Interviewer: The target is a bacterial zinc-binding protein, or possibly one domain of it: MESSCTSGSKVLLYSCSGAANTGYLADQIARKLFADGVGKMTCLAAVGAGNSGYIEAARTADLAVVIDGCPVSCGEQIMDKLGIRHVHVSTTDFGIEKSKTAITAEVIDNVTEKVRTLICEKLKPVE

The starting binder is a nanobody, numbered sequentially along its chain: QVQLVESGGGLVQAGGSLRLSCAASGRSFSTYDMGWFRQAPGKEREFVAAITSTGGRTYYADSVKGRFTISRDNAKNTVYLQMNSLKPEDTAVYYCAAANYSTRGRPTAEGYDYWGQGTQVTVSS

Modelled complex:
């Protein structure tokens, strides 16, 4: 699919991943969106650690997208604590069950396309 | 521009139930966090409930927890507030609101970009 929906916009992608299948999926979604040119994947840990350059990048992006891998929503909490505007998704929002759903290439592709659609819809001009 | 229209308000006896609806016009409804706020005459607008864009998380003011339920149907571009066990203190104009960015249920009107005109709920004793 065409990645041009984000052309001219600075989209930053943050994943809060871990060992669980849902965290692996969050990481894979962010990497696939980056590889597809939808946005640039950057360091959530640096934002959480208080690195001023990374915080400023998050604040000045046209869209900061946080992809969390579990209900704890650590990525969202980091952004909220710092007052950084963001859009948030959790992989569990898409029917992925922790410790149960196999994370296949098809699952990655399907959920990535849903997240891409959300990003593109968000960047459409408000008429 | 998103336009929000509330409906379902009215007069109800204490202990009764009411279901509010908020119809959104425009595109991209599924990308907004949605909230309900209320304002009684002479008082500040207060947070009631919020729901994330995907519906994955919901948040409630302490005063309504256990009595009110927020939900959304993204296919119908509609958010709902089911209000049970209504009290006279719930009497207010109820407003639907939409946010471009995650609100994480913060109990403040800041961060909500679009607002409806409101619907009156009156709970008689």
């Amino acid at each position: 699919m065409e990645s041009s929906c984000t052309s001219g916009s600075k989209v930053l992608l943050y994943s809060c991943s871990g060992a669980a299948n849902t965290g692996y999926l969050a990481d894979q979604i962010a990497r696939k969106l980056f590889a597809d040119g939808v946005g640039k994947m950057t360091c959530l840990a640096a934002v959480g650690a208080g690195n001023s350059g990374y915080i400023e990048a998050a604040r000045t992006a046209d869209l900061a997208v946080v992809i969390d891998g579990c209900p704890v929503s650590c990525g969202e909490q980091i952004m909220d604590k710092l007052g950084i505007r963001h859009v948030h998704v959790s992989t569990t929002d898409f029917g992925i069950e922790k410790s149960k759903t196999a994370i296949t290439a098809e699952v990655i592709d399907n959920v990535t396309e849903k997240v891409r659609t959300l990003i593109c819809e968000k960047l459409k001009p408000v008429e | 521009q998103v336009q929000l229209v509330e409906s379902g308000g009215g007069l109800v006896q204490a202990g009764g139930s009411l279901r509010l609806s908020c119809a959104a016009s425009g595109r991209s409804f599924s990308t907004y966090d949605m909230g309900w706020f209320r304002q009684a005459p002479g008082k500040e607008r207060e947070f009631v409930a919020a729901i994330t864009s995907t519906g994955g998380r919901t948040y409630y003011a302490d005063s309504v927890k256990g009595r009110f339920t927020i939900s959304r149907d993204n296919a119908k571009n509609t958010v709902y507030l089911q209000m049970n066990s209504l009290k006279p203190e719930d009497t207010a104009v109820y407003y639907c609101a939409a946010a471009n960015y995650s609100t994480r249920g913060r109990p403040t009107a800041e961060g909500y970009d679009y607002w409806g005109q409101g619907t009156q709920v009156t709970v008689s004793s």

How does it sit?

Designer: Its CDR1 meets the target's helix at L118, E121 and K122, while CDR2 reaches target D93. CDR3 lies along target R85 and H86 and extends to the helix bearing E76 and D80. All structures and binding effects here are predictions, not laboratory measurements.

Interviewer: What does T103F do in the binder's CDR3?

Designer: T103 has no lasting target contact. The candidate is less likely to bind, by the model. It has no reliable pose, and the contacts don't explain why.

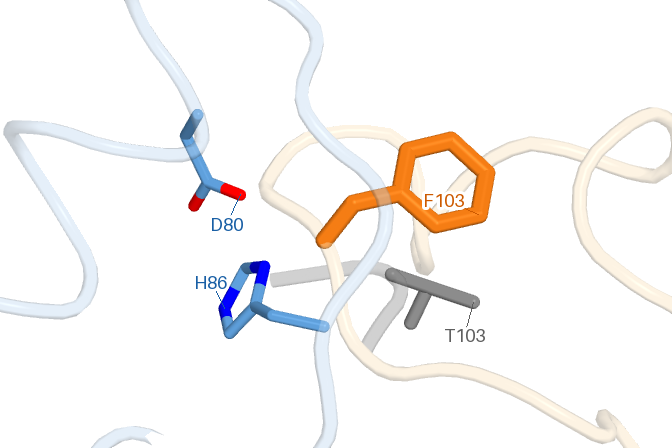
T103F near target D80 and H86, with the old side chain gray, the new one orange and target residues blue. Only one of the repeated predictions is pictured each time, with dashes for its possible hydrogen bonds; a bond that most other predictions lack is treated as absent in the text.

Interviewer: And N100D with Y101I, in the same loop?

Designer: N100's backbone hydrogen-bonds to target K122, and Y101 rests against target R85 and H86. The pair is strongly disfavored by the calculation. No dependable pose emerges, and neither swap can be blamed individually.

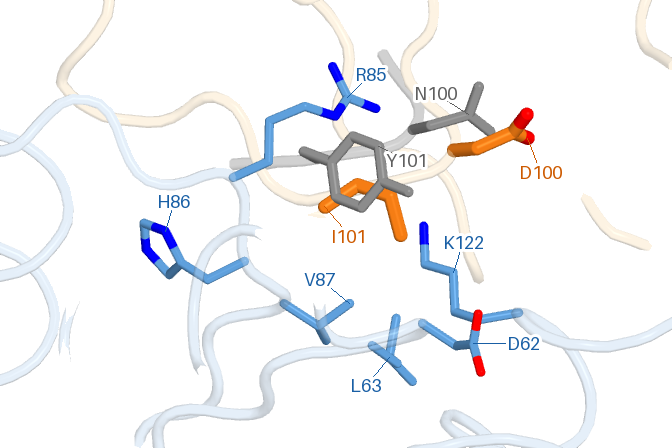
N100D and Y101I near target R85, H86 and K122.

Interviewer: What about R104L, further along CDR3?

Designer: R104 lies against target E76, Q77 and D80, forming a salt bridge with D80. The swap is predicted to destabilize the complex. The pose is uncertain, but leucine probably suits this acidic patch poorly.

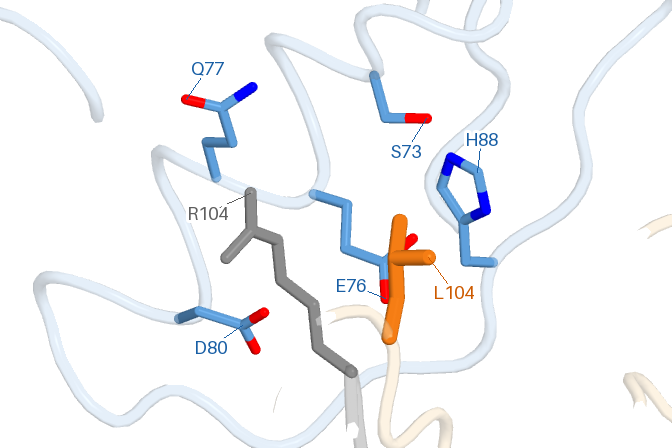
R104L near target E76, Q77 and D80.

Interviewer: Suppose CDR1 takes T31R and CDR2 takes T54S?

Designer: T31 touches target L118 and hydrogen-bonds to K122, while T54 hydrogen-bonds to target D93. This candidate is predicted to bind much more weakly, with no trustworthy pose. Arginine might repel K122, though the swaps aren't separated.

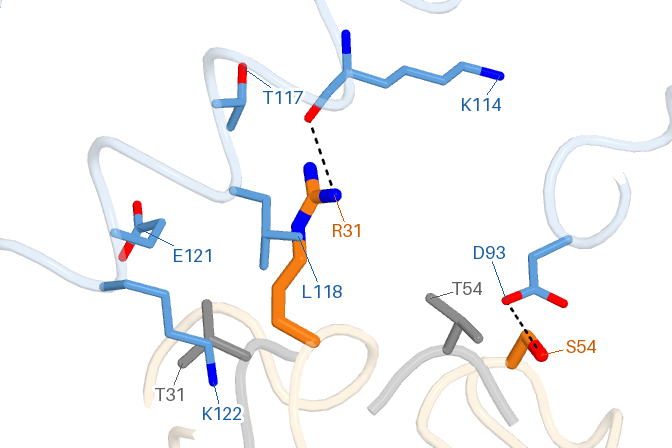
T31R and T54S near target D93, L118 and K122.

Interviewer: How about T52N in CDR2 with N100F?

Designer: T52 has no steady contact, and N100 has its backbone bond to target K122. The pair is favored by the calculation and becomes the parent, the design that further swaps build on. N52 hydrogen-bonds to target D93. F100 keeps the backbone bond and lays its ring against target L63 and K122, although binder T31 loses its side-chain bond to K122. Either the added polar bond or the nonpolar contact could be responsible.

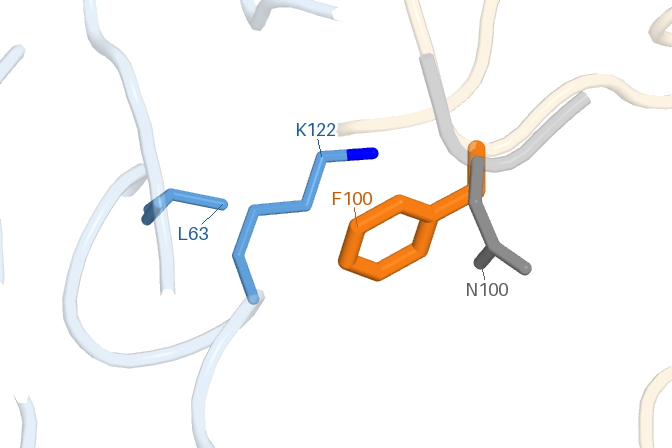
N100F with target L63 and K122.

Interviewer: What happens with G56A in CDR2?

Designer: G56 only grazes target D93. Alanine is predicted to stabilize the complex, so it joins the parent. Its methyl group rests on D93, and binder R57 gains a salt bridge there, while binder T54's bond to D93 and R57's to target S73 lapse. The methyl may help settle the loop around the aspartate.

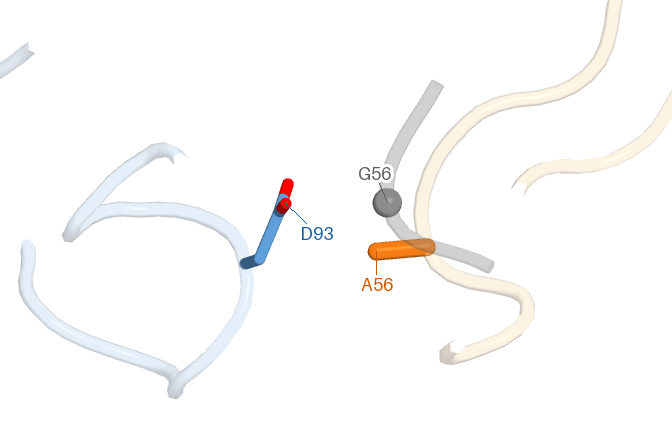
G56A with target D93.

Interviewer: And N52H together with R104K?

Designer: N52 bonds to target D93, and R104 now forms salt bridges with target E76 and D80. The calculation finds little difference, so the parent stays. H52 instead bonds to the backbone of target H88 and touches V89. K104 touches E76 without either bridge, so gains and losses may cancel.

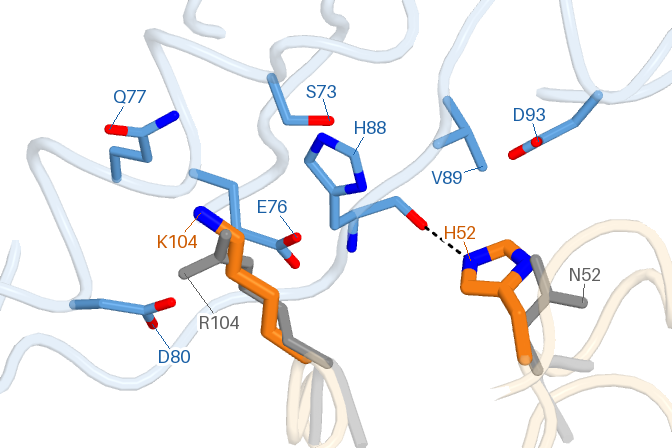
N52H and R104K near target E76, D80, H88, V89 and D93.

Interviewer: What about N52T with S102L in CDR3?

Designer: N52 has its bond to target D93. S102 hydrogen-bonds to target E76 and pairs backbone to backbone with H86. The combination is computed to be very unfavorable and gives no reliable pose. Leucine cannot make serine's side-chain bond, but undoing the earlier swap at 52 may also matter.

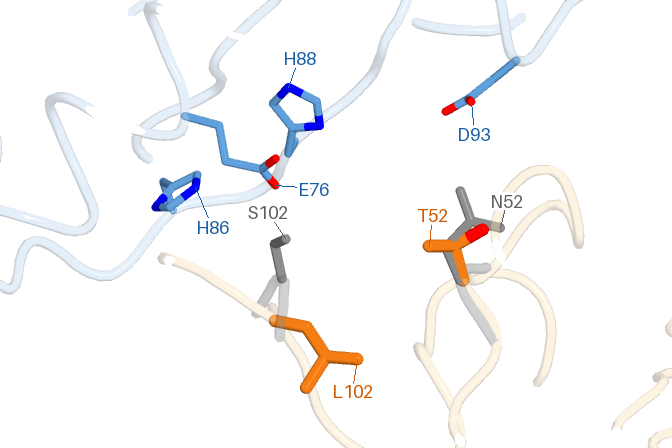
N52T and S102L, overlaid on the parent's pose, near target E76, H86, H88 and D93.

Interviewer: And S102H alone?

Designer: It replaces that same serine beside target E76 and H86. Predicted binding is about unchanged, and the parent stays. Histidine preserves both bonds and also touches target H88, so there seems to be room for a larger polar group.

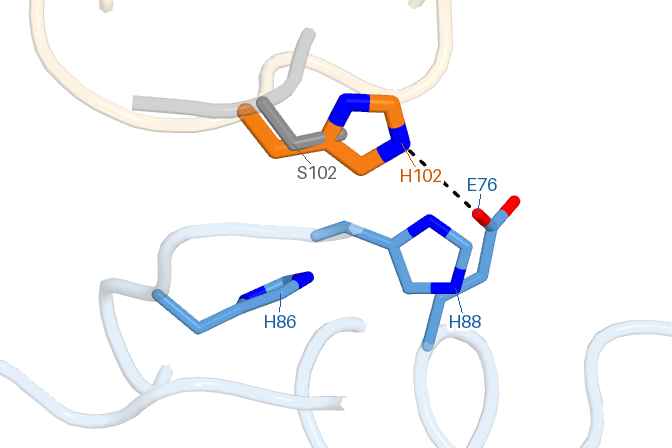
S102H with target E76, H86 and H88.

Interviewer: What does Y101S do?

Designer: It removes the ring lying against target R85 and H86. The candidate is far less likely to bind, by the model. Serine hydrogen-bonds to R85 but loses H86, and binder S102 shifts from target E76 to H88. A hydrogen bond apparently cannot replace the ring's broad surface.

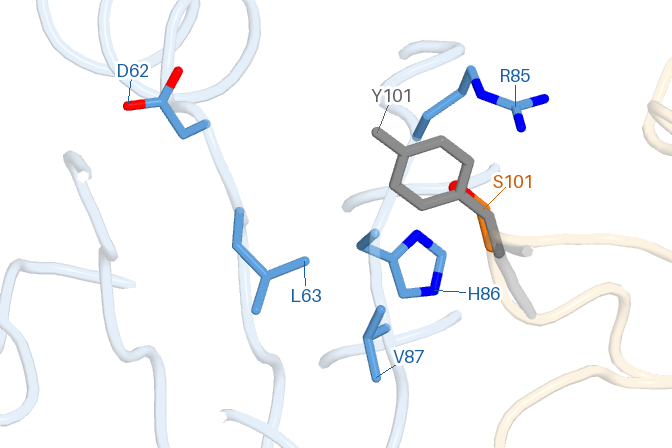
Y101S near target R85 and H86.

Interviewer: And Y101G?

Designer: The same ring leaves target R85 and H86, and the calculation strongly disfavors the swap. There is no dependable pose, which again suggests that the ring supports the interface.

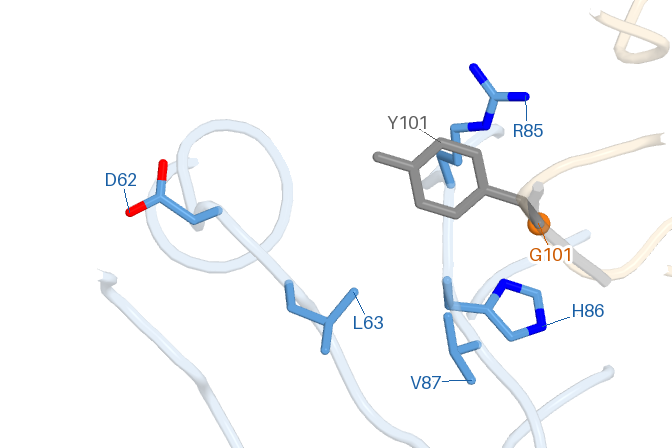
Y101G near target R85 and H86.

Interviewer: How does S102K fare?

Designer: S102's bonds are to target E76 and H86. With lysine, the binder is predicted to bind much more weakly. K102 keeps the backbone pairing and forms salt bridges with target E76 and D80, but binder R106 loses its bridge to D80. Another positive charge may crowd a patch already served by arginines.

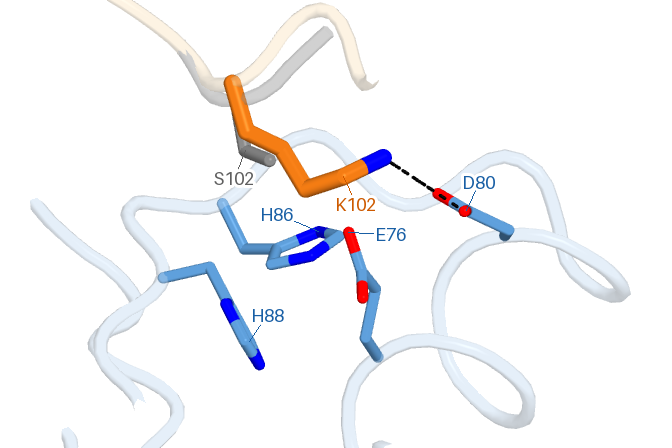
S102K with target E76, D80, H86 and H88.

Interviewer: What about T103F on the current parent?

Designer: T103 still has no steady contact. This time the swap is computed to be roughly neutral, and it isn't kept. The ring only brushes target D80. Binder S102 moves from target E76 toward V87 and H88, and binder R104 and R106 lose their D80 bridges. Those bridges therefore seem dispensable in some arrangements.

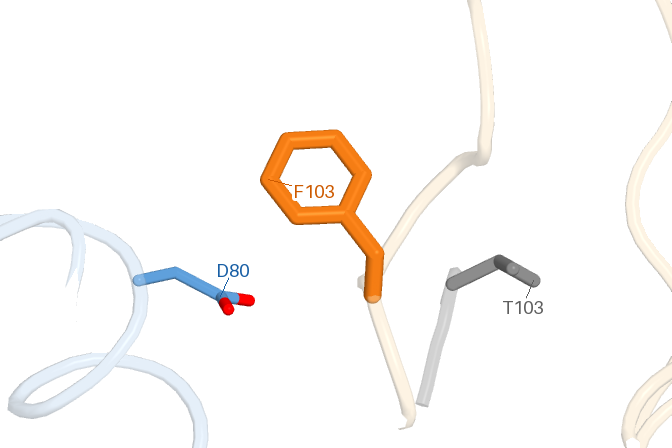
T103F near target D80.

Interviewer: And S28T in CDR1 with S53W in CDR2?

Designer: S28 hydrogen-bonds to target E121, and S53 scarcely reaches target L118. This candidate is predicted to bind much more tightly and becomes the parent. T28 keeps a bond to E121 and rests against it. W53 lies against target F94 and L118 and bonds to H88's backbone. Binder T54 and R57 regain their bonds to target D93 and S73. Covering that hydrophobic patch is a plausible cause, though neither swap appears alone.

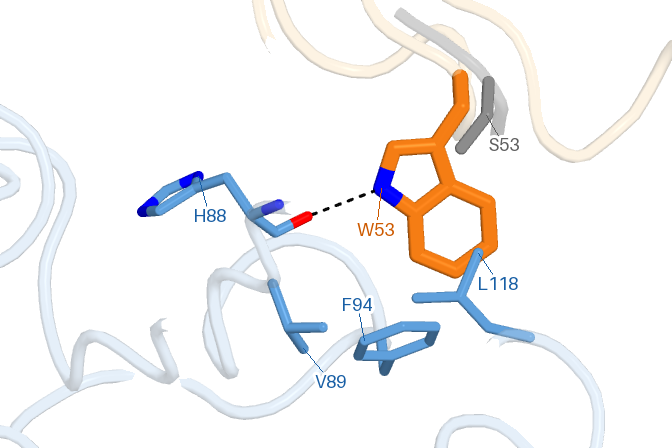
S53W with target H88, V89, F94 and L118.

Interviewer: What does T31E do?

Designer: T31 sits against target L118, E121 and K122, with a backbone bond to K122. Glutamate is predicted to destabilize the complex severely. The backbone bond survives, but the new negative charge lies near E121, and binder T28 loses its bond to that residue. Repulsion is the likely reason.

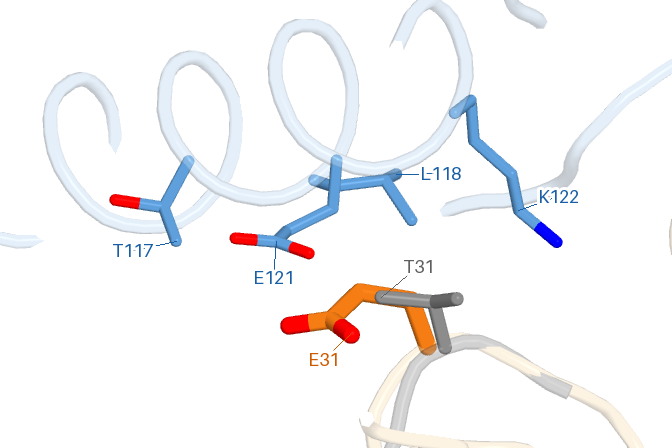
T31E near target L118, E121 and K122.

Interviewer: How about T54I with Y101P?

Designer: T54 bonds to target D93 and touches F94, while Y101 covers target R85 and H86. The pair is heavily disfavored by the calculation, leaving no credible pose. Losing the tyrosine could suffice, so isoleucine's own effect is unknown.

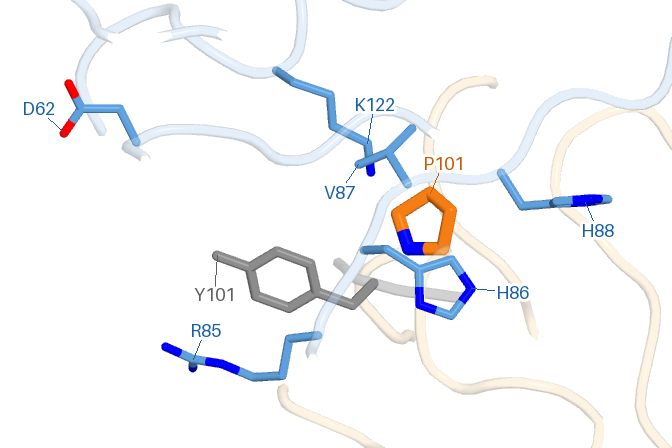
Y101P, overlaid on the parent's pose, near target R85 and H86.

Interviewer: And T31I with P107Y in CDR3?

Designer: T31 meets target L118, E121 and K122, whereas P107 has no lasting contact. The candidate is less likely to bind, by the model. I31 keeps threonine's contacts and Y107 adds none, but binder S102 and R104 lose hold of target E76. Replacing proline may reshape CDR3.

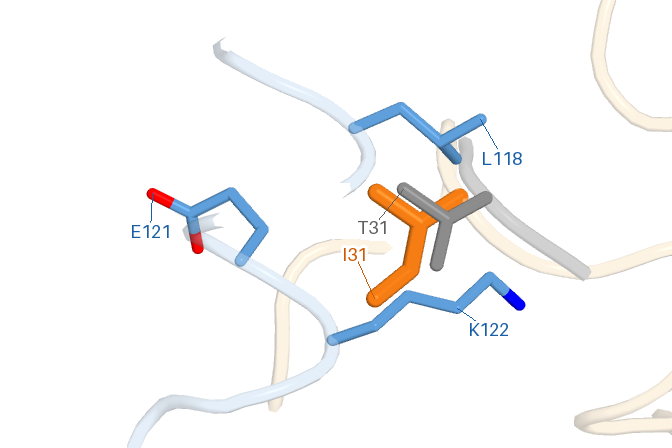
T31I with target L118, E121 and K122.

Interviewer: What about P107Y with its neighbor T108Y?

Designer: Neither original residue steadily touches the target. The pair is computed to be unfavorable. Neither tyrosine finds a lasting contact, binder F100 leaves target L63, and binder S102 shifts from target E76 toward H88. That points to an indirect effect on the loop.

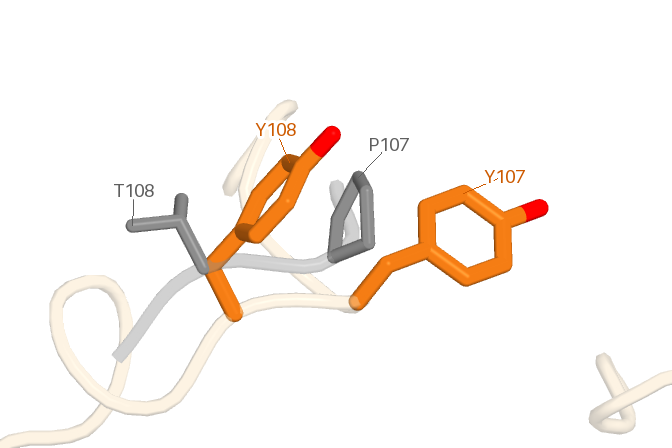
P107Y and T108Y, with no target residue close enough to be drawn.

Interviewer: Which design comes out best overall?

Designer: The one carrying S28T, T52N, S53W, G56A and N100F. It has a confidently modelled interface and is predicted to bind much more tightly than the start: QVQLVESGGGLVQAGGSLRLSCAASGRTFSTYDMGWFRQAPGKEREFVAAINWTGARTYYADSVKGRFTISRDNAKNTVYLQMNSLKPEDTAVYYCAAAFYSTRGRPTAEGYDYWGQGTQVTVSS

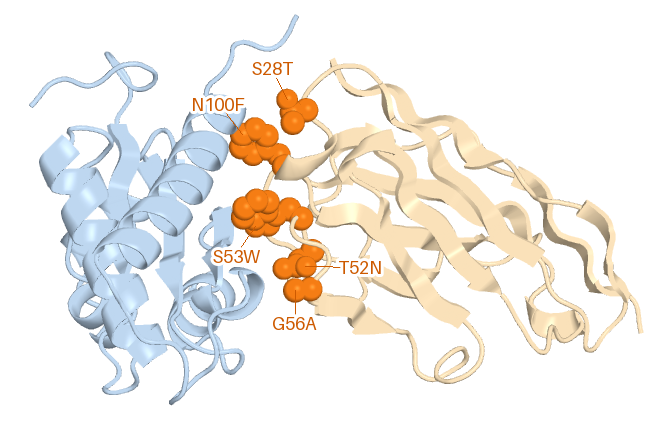
The final complex, with the target pale blue, the binder pale orange and side chains that differ from the start as orange spheres.

Interviewer: So what does this target want from a binder?

Designer: The predictions favor aromatic rings at binder position 101, against target R85 and H86, at 53, against F94 and L118, and at 100, against L63 and K122. The evidence is clearest for 101, since the other rings arrive in paired swaps.

Around target D93, they favor hydrogen-bonding groups at binder 52 and 54, alanine at 56 and arginine at 57. Near target E121, threonines suit binder 28 and 31. By target E76 and D80, serine or histidine suits binder 102, alongside positive side chains at 104 and 106.

They disfavor shrinking the ring at 101, or placing glutamate at 31, lysine at 102 or leucine at 104. They also argue for keeping binder P107, since tyrosine there gains no contact and appears only in candidates with weaker predicted binding.